# Binding a helical patch on a NifU N-terminal domain

A tyrosine stands out at this site, offering a partner an aromatic ring to rest against and both a hydroxyl and a backbone for hydrogen bonding. It belongs to the target, the NIF system FeS cluster assembly NifU N-terminal domain-containing protein from Enterocloster. The partner is a helical minibinder of 67 residues, followed here through a ranked series of mutants. Nothing is measured in a laboratory: every structure and every effect is a computed prediction.

Target sequence: MNKEYITETALKGEYRGKPQTCMGTGACQDPSCRDVLTYYFSADRELITSISYTITETSCFPSKACAETAAALVRGRPVLEAYTIDSSAIATALGGLEPEYMHCAMMAELALKRAVLDYAGKRKEGQPVKAAPPM

Starting binder: SAARRIMAILEDIMEVIDTASLATLRRKLKRVRRLMREAMSSPSSEDRERLLSAMIEVEQALEAKAQ

Predicted structure:
């Protein structure tokens, strides 16, 4: 496991921050500690236009690194691709995680999935049926 | 096609949502997610929209069952 890379990724925080607006949110709380990870998600139809996250300030570096990595993996990609990201993909992108930290990857997977589902649900409700598209 | 195969699995999940075990439904959904990831560059925009809509329905039903 590459502790230096994990620390660098956690501190980079390129996608860390609460946006002024977003189209979907998803959160996950660690059951053993009170850490909370929240993703903020926006898309143009089926392509992700922005993704960011907030996470408890005192969370460990592996938790921050997993959150950052999941955002990096899906930024600018299809929304459906974000739904497919699992904890194994996050861990692999980090160069592997020790077993005791796999729950951090699982938290990021779940929070991201919840954000995608929140967006997709709101989009379905907010898109009225139009007359035939080809005119 | 990959989109047709994935849609069929999602439809199968919905057909058994009330009777199948939660573990069985989760295994089927895990397979769907894997197939989607493997096929990401293949589906048309229309197919991705259709898949996303079907996926929402299944996930919402599964969450309700798991409560």
């Amino acid at each position: 496991m590459n502790k230096e890379y994990i620390t660098e990724t956690a501190l980079k925080g390129e996608y860390r921050g609460k946006p002024q607006t977003c189209m979907g949110t998803g959160a996950c709380q660690d059951p053993s500690c009170r850490d909370v990870l929240t993703y903020y998600f926006s898309a143009d139809r089926e392509l992700i236009t922005s993704i960011s996250y907030t996470i408890t300030e005192t969370s460990c570096f592996p938790s921050k690194a997993c959150a950052e990595t999941a955002a990096a993996l899906v930024r600018g990609r299809p929304v459906l691709e974000a739904y497919t990201i699992d904890s194994s993909a996050i861990a692999t992108a980090l160069g592997g995680l020790e077993p005791e930290y796999m729950h951090c990857a699982m938290m990021a997977e779940l929070a991201l999935k919840r954000a995608v589902l929140d967006y997709a649900g709101k989009r379905k409700e907010g898109q009225p049926v139009k007359a035939a598209p080809p005119m | 096609s990959a989109a047709r195969r994935i849609m069929a699995i999602l439809e199968d999940i919905m057909e058994v949502i009330d009777t199948a075990s939660l573990a069985t439904l989760r295994r089927k959904l895990k397979r769907v997610r894997r197939l989607m990831r493997e096929a990401m560059s293949s589906p048309s925009s229309e197919d991705r929209e259709r898949l996303l809509s079907a996926m929402i329905e299944v996930e919402q039903a599964l969450e309700a069952k798991a409560q």

The tyrosine is the target's Y83, about one helical turn from its L80. Binder residues M36 on helix 2, M40 in the following loop, and R48, L51 and L52 on helix 3 gather around L80, while the binder's R33, M36, M55 and E59 meet Y83. Salt bridges join the binder to target residues E46, D86, E109, K113 and R123.

Each mutant is made from, and compared with, the best design so far, called the current lead. At first this is the starting binder.

## E59D

Binder E59, on helix 3, forms a hydrogen bond with target Y83 and a salt bridge with K113, and lies against Y83 and L117. E59D is expected to weaken the complex greatly. The mutant cannot be placed on the target with confidence. Aspartate keeps the charge but is one methylene shorter, so the carboxylate probably needs glutamate's reach to engage its partners.

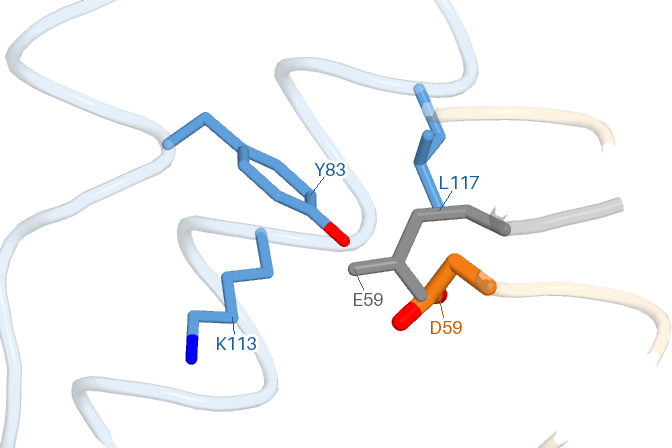
E59D beside target Y83, K113 and L117, with the old side chain in gray, the new one in orange and target residues in blue. Dashes in these pictures mark polar contacts in a single prediction; the text counts only contacts that most of the models share.

## M40K

From the binder's loop, M40 rests on target L80 and E81. After M40K, the binder is predicted to lose affinity relative to the current lead. No reliable arrangement of the complex emerges. Lysine could in principle pair with E81, but the result suggests that nonpolar cover for L80 is worth more.

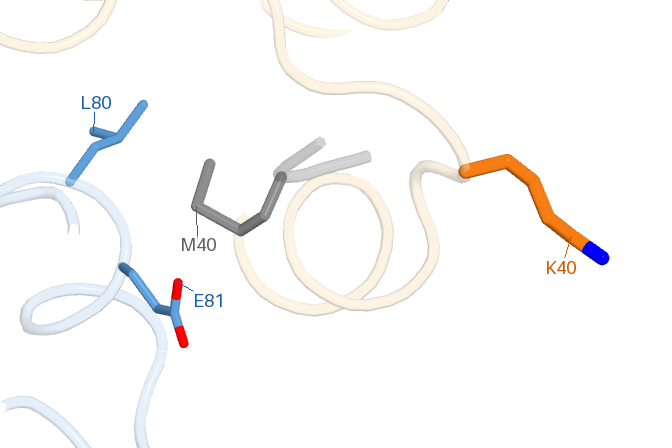
M40K, overlaid on the earlier design's pose, with target L80 and E81.

## M36F

M36, on binder helix 2, fits against target L80, Y83 and T84. The computed verdict on M36F is much poorer binding. Where the mutant would sit is uncertain. Both side chains are hydrophobic, so shape is the likely difficulty: methionine can bend into a space that a rigid ring cannot enter.

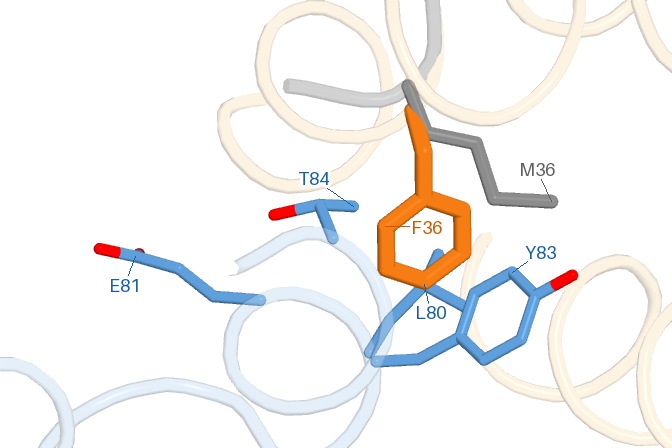
M36F, overlaid on the earlier design's pose, with target L80, E81, Y83 and T84.

## L51K

Binder L51, on helix 3, makes a leucine-to-leucine contact with target L80. L51K is predicted to weaken binding severely, and no dependable binding mode is found. A plausible cause is the cost of stripping water from a charged amine in a nonpolar setting.

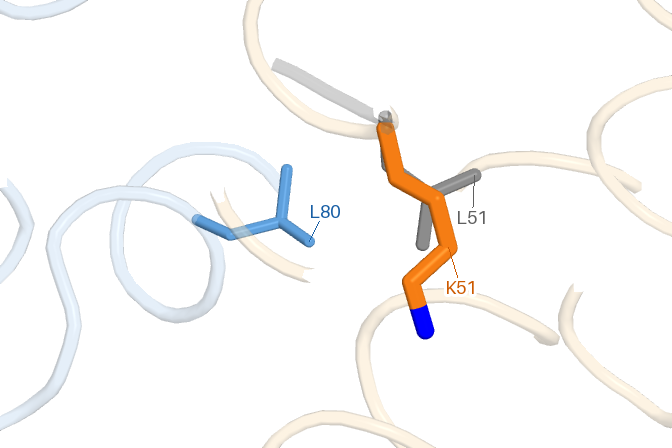
L51K, overlaid on the earlier design's pose, with target L80.

## V32A

The binder is altered by V32A, at a helix 2 position with no lasting contact with the target. Its modelled grip is thereby tightened, and this mutant becomes the current lead.

A32 has no steady target contact either, and binder M36 loses its contact with target Y83, so the contacts do not explain the gain. Alanine favors a helix more than β-branched valine does, and the benefit may lie within the binder's own fold.

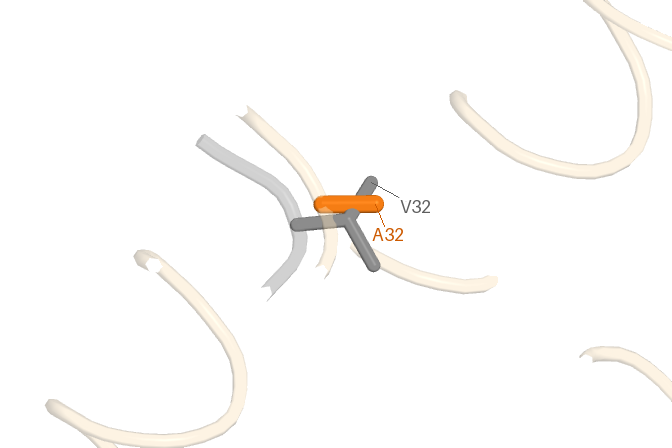
V32A, with no target residue near enough to be drawn.

## M36R

In the current lead, binder M36 lies against target L80 and T84. Replacing it with arginine is expected to leave the complex far weaker. The new side chain's contacts cannot be assigned with confidence. Arginine is flexible but large and charged; together with M36F, the result suggests a space suited to a slender, nonpolar chain.

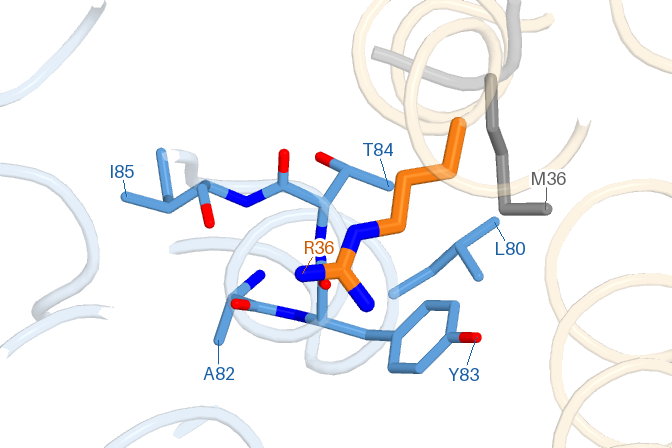
M36R, overlaid on the earlier design's pose, with target L80, A82, Y83, T84 and I85.

## M40W

This mutation puts tryptophan in place of the binder's loop methionine, which covers target L80 and E81. After M40W, predicted affinity falls far below that of the current lead, and the binder finds no well-defined position. Hydrophobic character alone seems insufficient here, perhaps because the indole is too broad for the space methionine occupies.

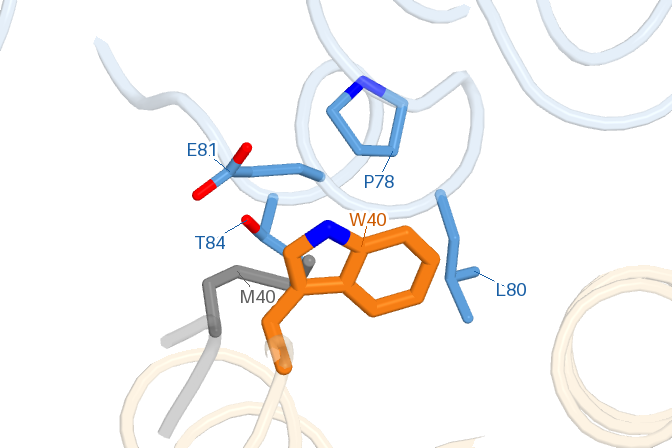
M40W with target P78, L80, E81 and T84.

## S45K

Binder S45, early in helix 3, only grazes target E46. For S45K, the prediction comes down to much poorer binding. There is no trustworthy structure to inspect. A lysine near a glutamate might look like a ready salt bridge, and the original contact offers no explanation for so large a loss.

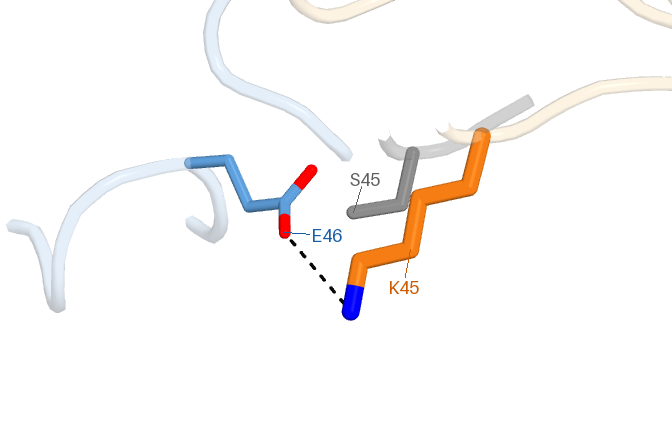
S45K with target E46.

## L51F

Phenylalanine here replaces binder L51, whose partner is target L80. L51F is predicted to weaken binding. F51 still lies against L80, so the contact survives, but the larger, flatter ring presumably fits less well than leucine's branched tip.

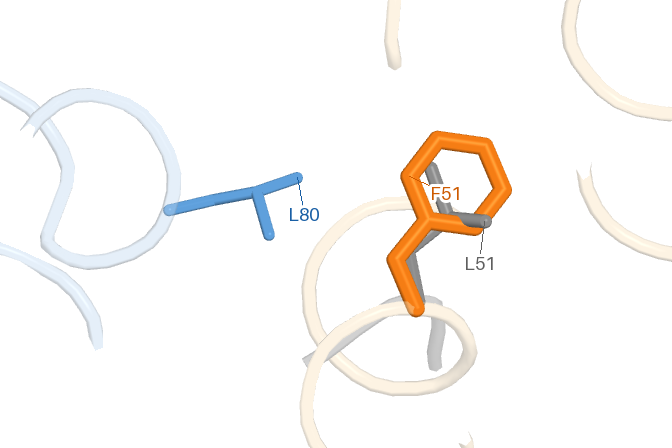
L51F with target L80.

## Q60E

Q60E alters a glutamine on binder helix 3 that just brushes target K124. The binder's computed grip is thereby loosened. E60 remains at the fringe of K124 and forms no salt bridge. The contacts leave the loss unexplained, although repulsion from the binder's neighboring glutamates is one possibility.

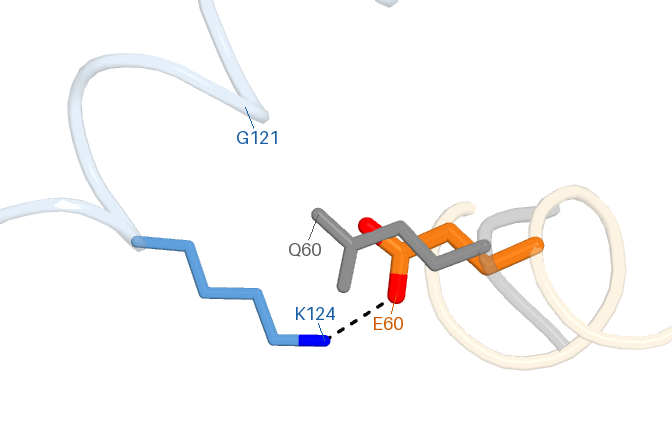
Q60E with target G121 and K124.

## L51A

Alanine takes the place of binder L51, opposite target L80. L51A is expected to weaken the complex sharply, and the mutant's placement is unresolved. A methyl group probably leaves a gap beside L80. With lysine and phenylalanine also disfavored, the position appears to call for a nonpolar side chain of leucine's size.

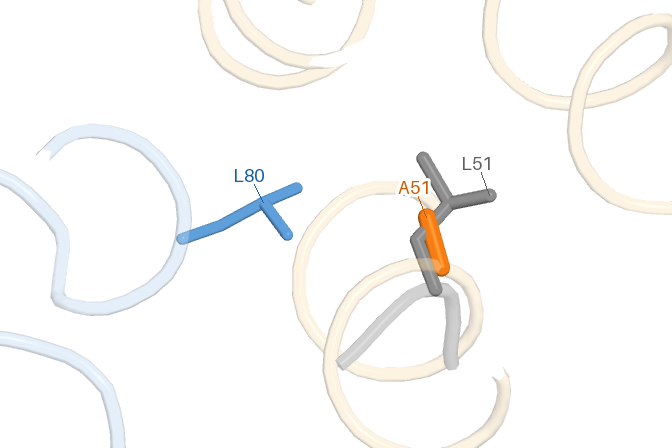
L51A, overlaid on the earlier design's pose, with target L80.

## R37Y

R37, on binder helix 2, lies along target T84, hydrogen-bonds to its backbone and forms a salt bridge with D86. After R37Y, the binder is predicted to show a large loss in affinity. No convincing complex is obtained. Tyrosine has no positive charge to offer D86, and it is unlikely to reproduce the hydrogen-bonding geometry of the guanidinium group.

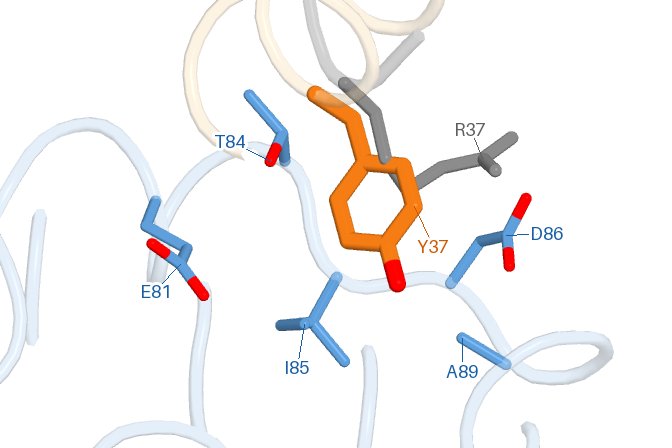
R37Y, overlaid on the earlier design's pose, with target E81, T84, I85, D86 and A89.

## E49L

Binder E49, on helix 3, pairs with target R123 in the starting design, but in the current lead it makes only glancing contact with target R45 and E46. The predicted result of E49L is poorer binding. L49 does settle against E46. A hydrocarbon side chain is probably a poor match for this charged part of the surface, even when it makes closer contact.

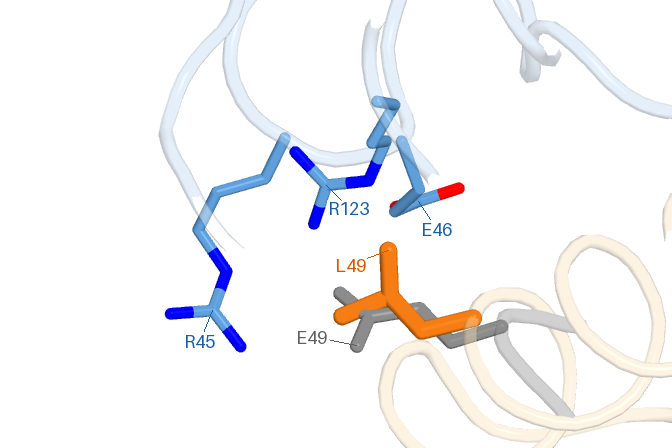
E49L with target R45, E46 and R123.

## I56Y

I56, on binder helix 3, sits against target A120. I56Y is predicted to strengthen binding greatly, and the current lead becomes V32A+I56Y.

Y56 keeps the A120 contact and extends to target L117 and G121. Elsewhere, binder M40 now reaches target P78, and binder L52 reaches target Y119. Alanine and glycine leave a low, open stretch on a helix surface, and a flat ring can probably cover it more fully than isoleucine does. The additional contacts suggest that the binder also seats itself more closely.

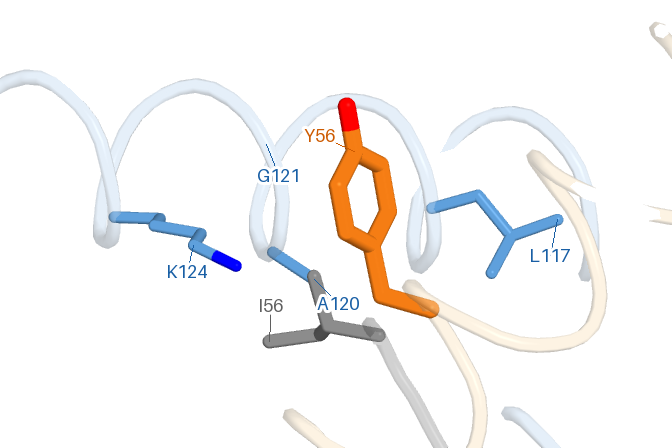
I56Y with target L117, A120, G121 and K124.

## E57D

The binder is altered by E57D, at a helix 3 glutamate that forms a salt bridge with target K124. Its modelled grip stays about the same, and the mutation is not carried forward.

D57 keeps the salt bridge, and binder S53 gains a hydrogen bond to K124 without evident benefit. The contrast with E59D is useful: a flexible lysine can probably follow a shortened side chain, whereas position 59 must also meet the less mobile target Y83.

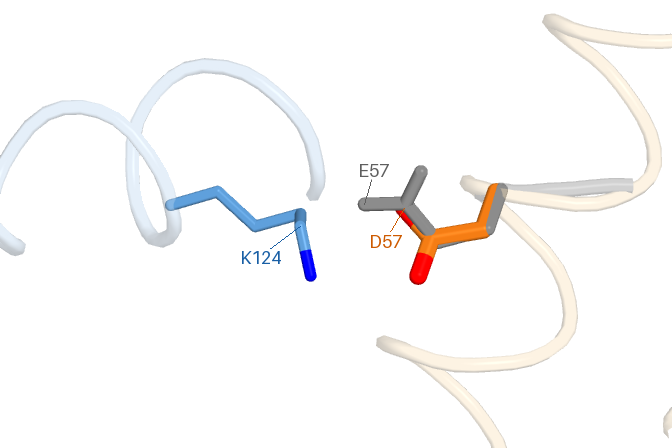
E57D with target K124.

## M55A

Binder M55, on helix 3, leans on target Y83. M55A is expected to strengthen the complex, making V32A+M55A+I56Y the current lead.

A55 still touches Y83, and binder E59 now lies against target K113 as well as pairing with its charge. Binder R33 also comes near K113, a meeting of like charges that is unlikely to help. The smaller side chain may let helix 3 approach the target more closely while preserving contact with the tyrosine.

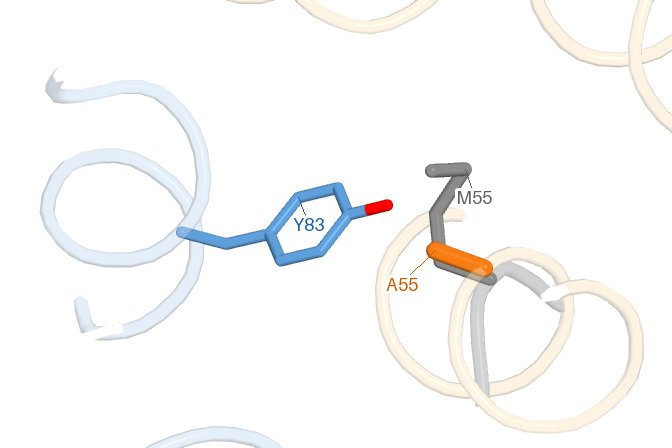
M55A with target Y83.

## S45V

In the current lead, binder S45 rests against target E46. After S45V, predicted affinity is about level with that of the lead, so serine is retained. V45 also contacts E46, while binder E49 ceases to pack against it. The serine hydroxyl thus seems dispensable, and the earlier loss with lysine may reflect its length or charge.

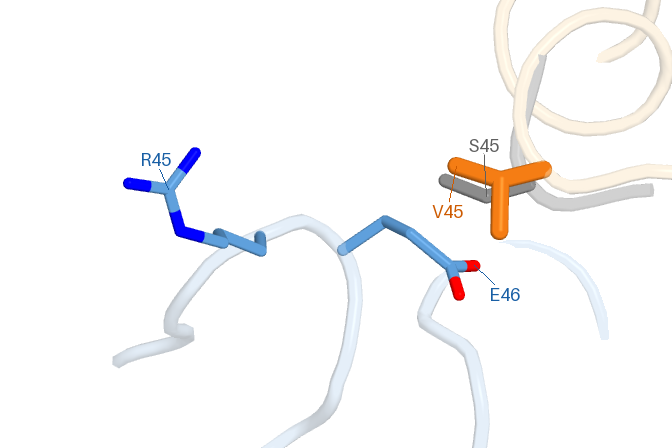
S45V with target R45 and E46.

## V32A+M55A+I56Y

The best design of the series carries V32A+M55A+I56Y. Its predicted binding is far better than that of the starting binder, and its interface is modelled with confidence.

Final binder: SAARRIMAILEDIMEVIDTASLATLRRKLKRARRLMREAMSSPSSEDRERLLSAAYEVEQALEAKAQ

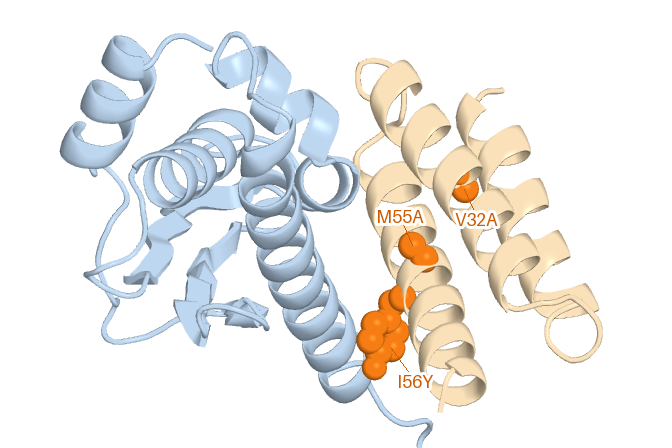
The whole final complex, with the target in pale blue, the binder in pale orange and the side chains changed by V32A+M55A+I56Y as orange spheres.

## What the target asks of a binder

Around target L80, the predictions favor medium-sized nonpolar side chains: methionine at binder positions 36 and 40, and leucine at 51. Positive charges and aromatic rings are disfavored at each of these, as is alanine at 51. Farther along helix 3, they favor a pairing of large with small: binder Y56 over target A120 and G121, and binder A55 against target Y83. Alanine is also preferred to valine at binder position 32, which has no steady contact with the target.

Among polar contacts, the predictions favor arginine at binder position 37, facing target T84 and D86, and the full length of glutamate at 59, facing target Y83 and K113. Binder R33, R48 and L52 also sit in the modelled interface, though no mutant tests them. Binder position 57 accepts either acidic residue, and 45 accepts serine or valine. At the rim, the predictions argue against replacing binder E49 with leucine, and against adding a charge, as in S45K or Q60E, merely because the target has an opposite one nearby.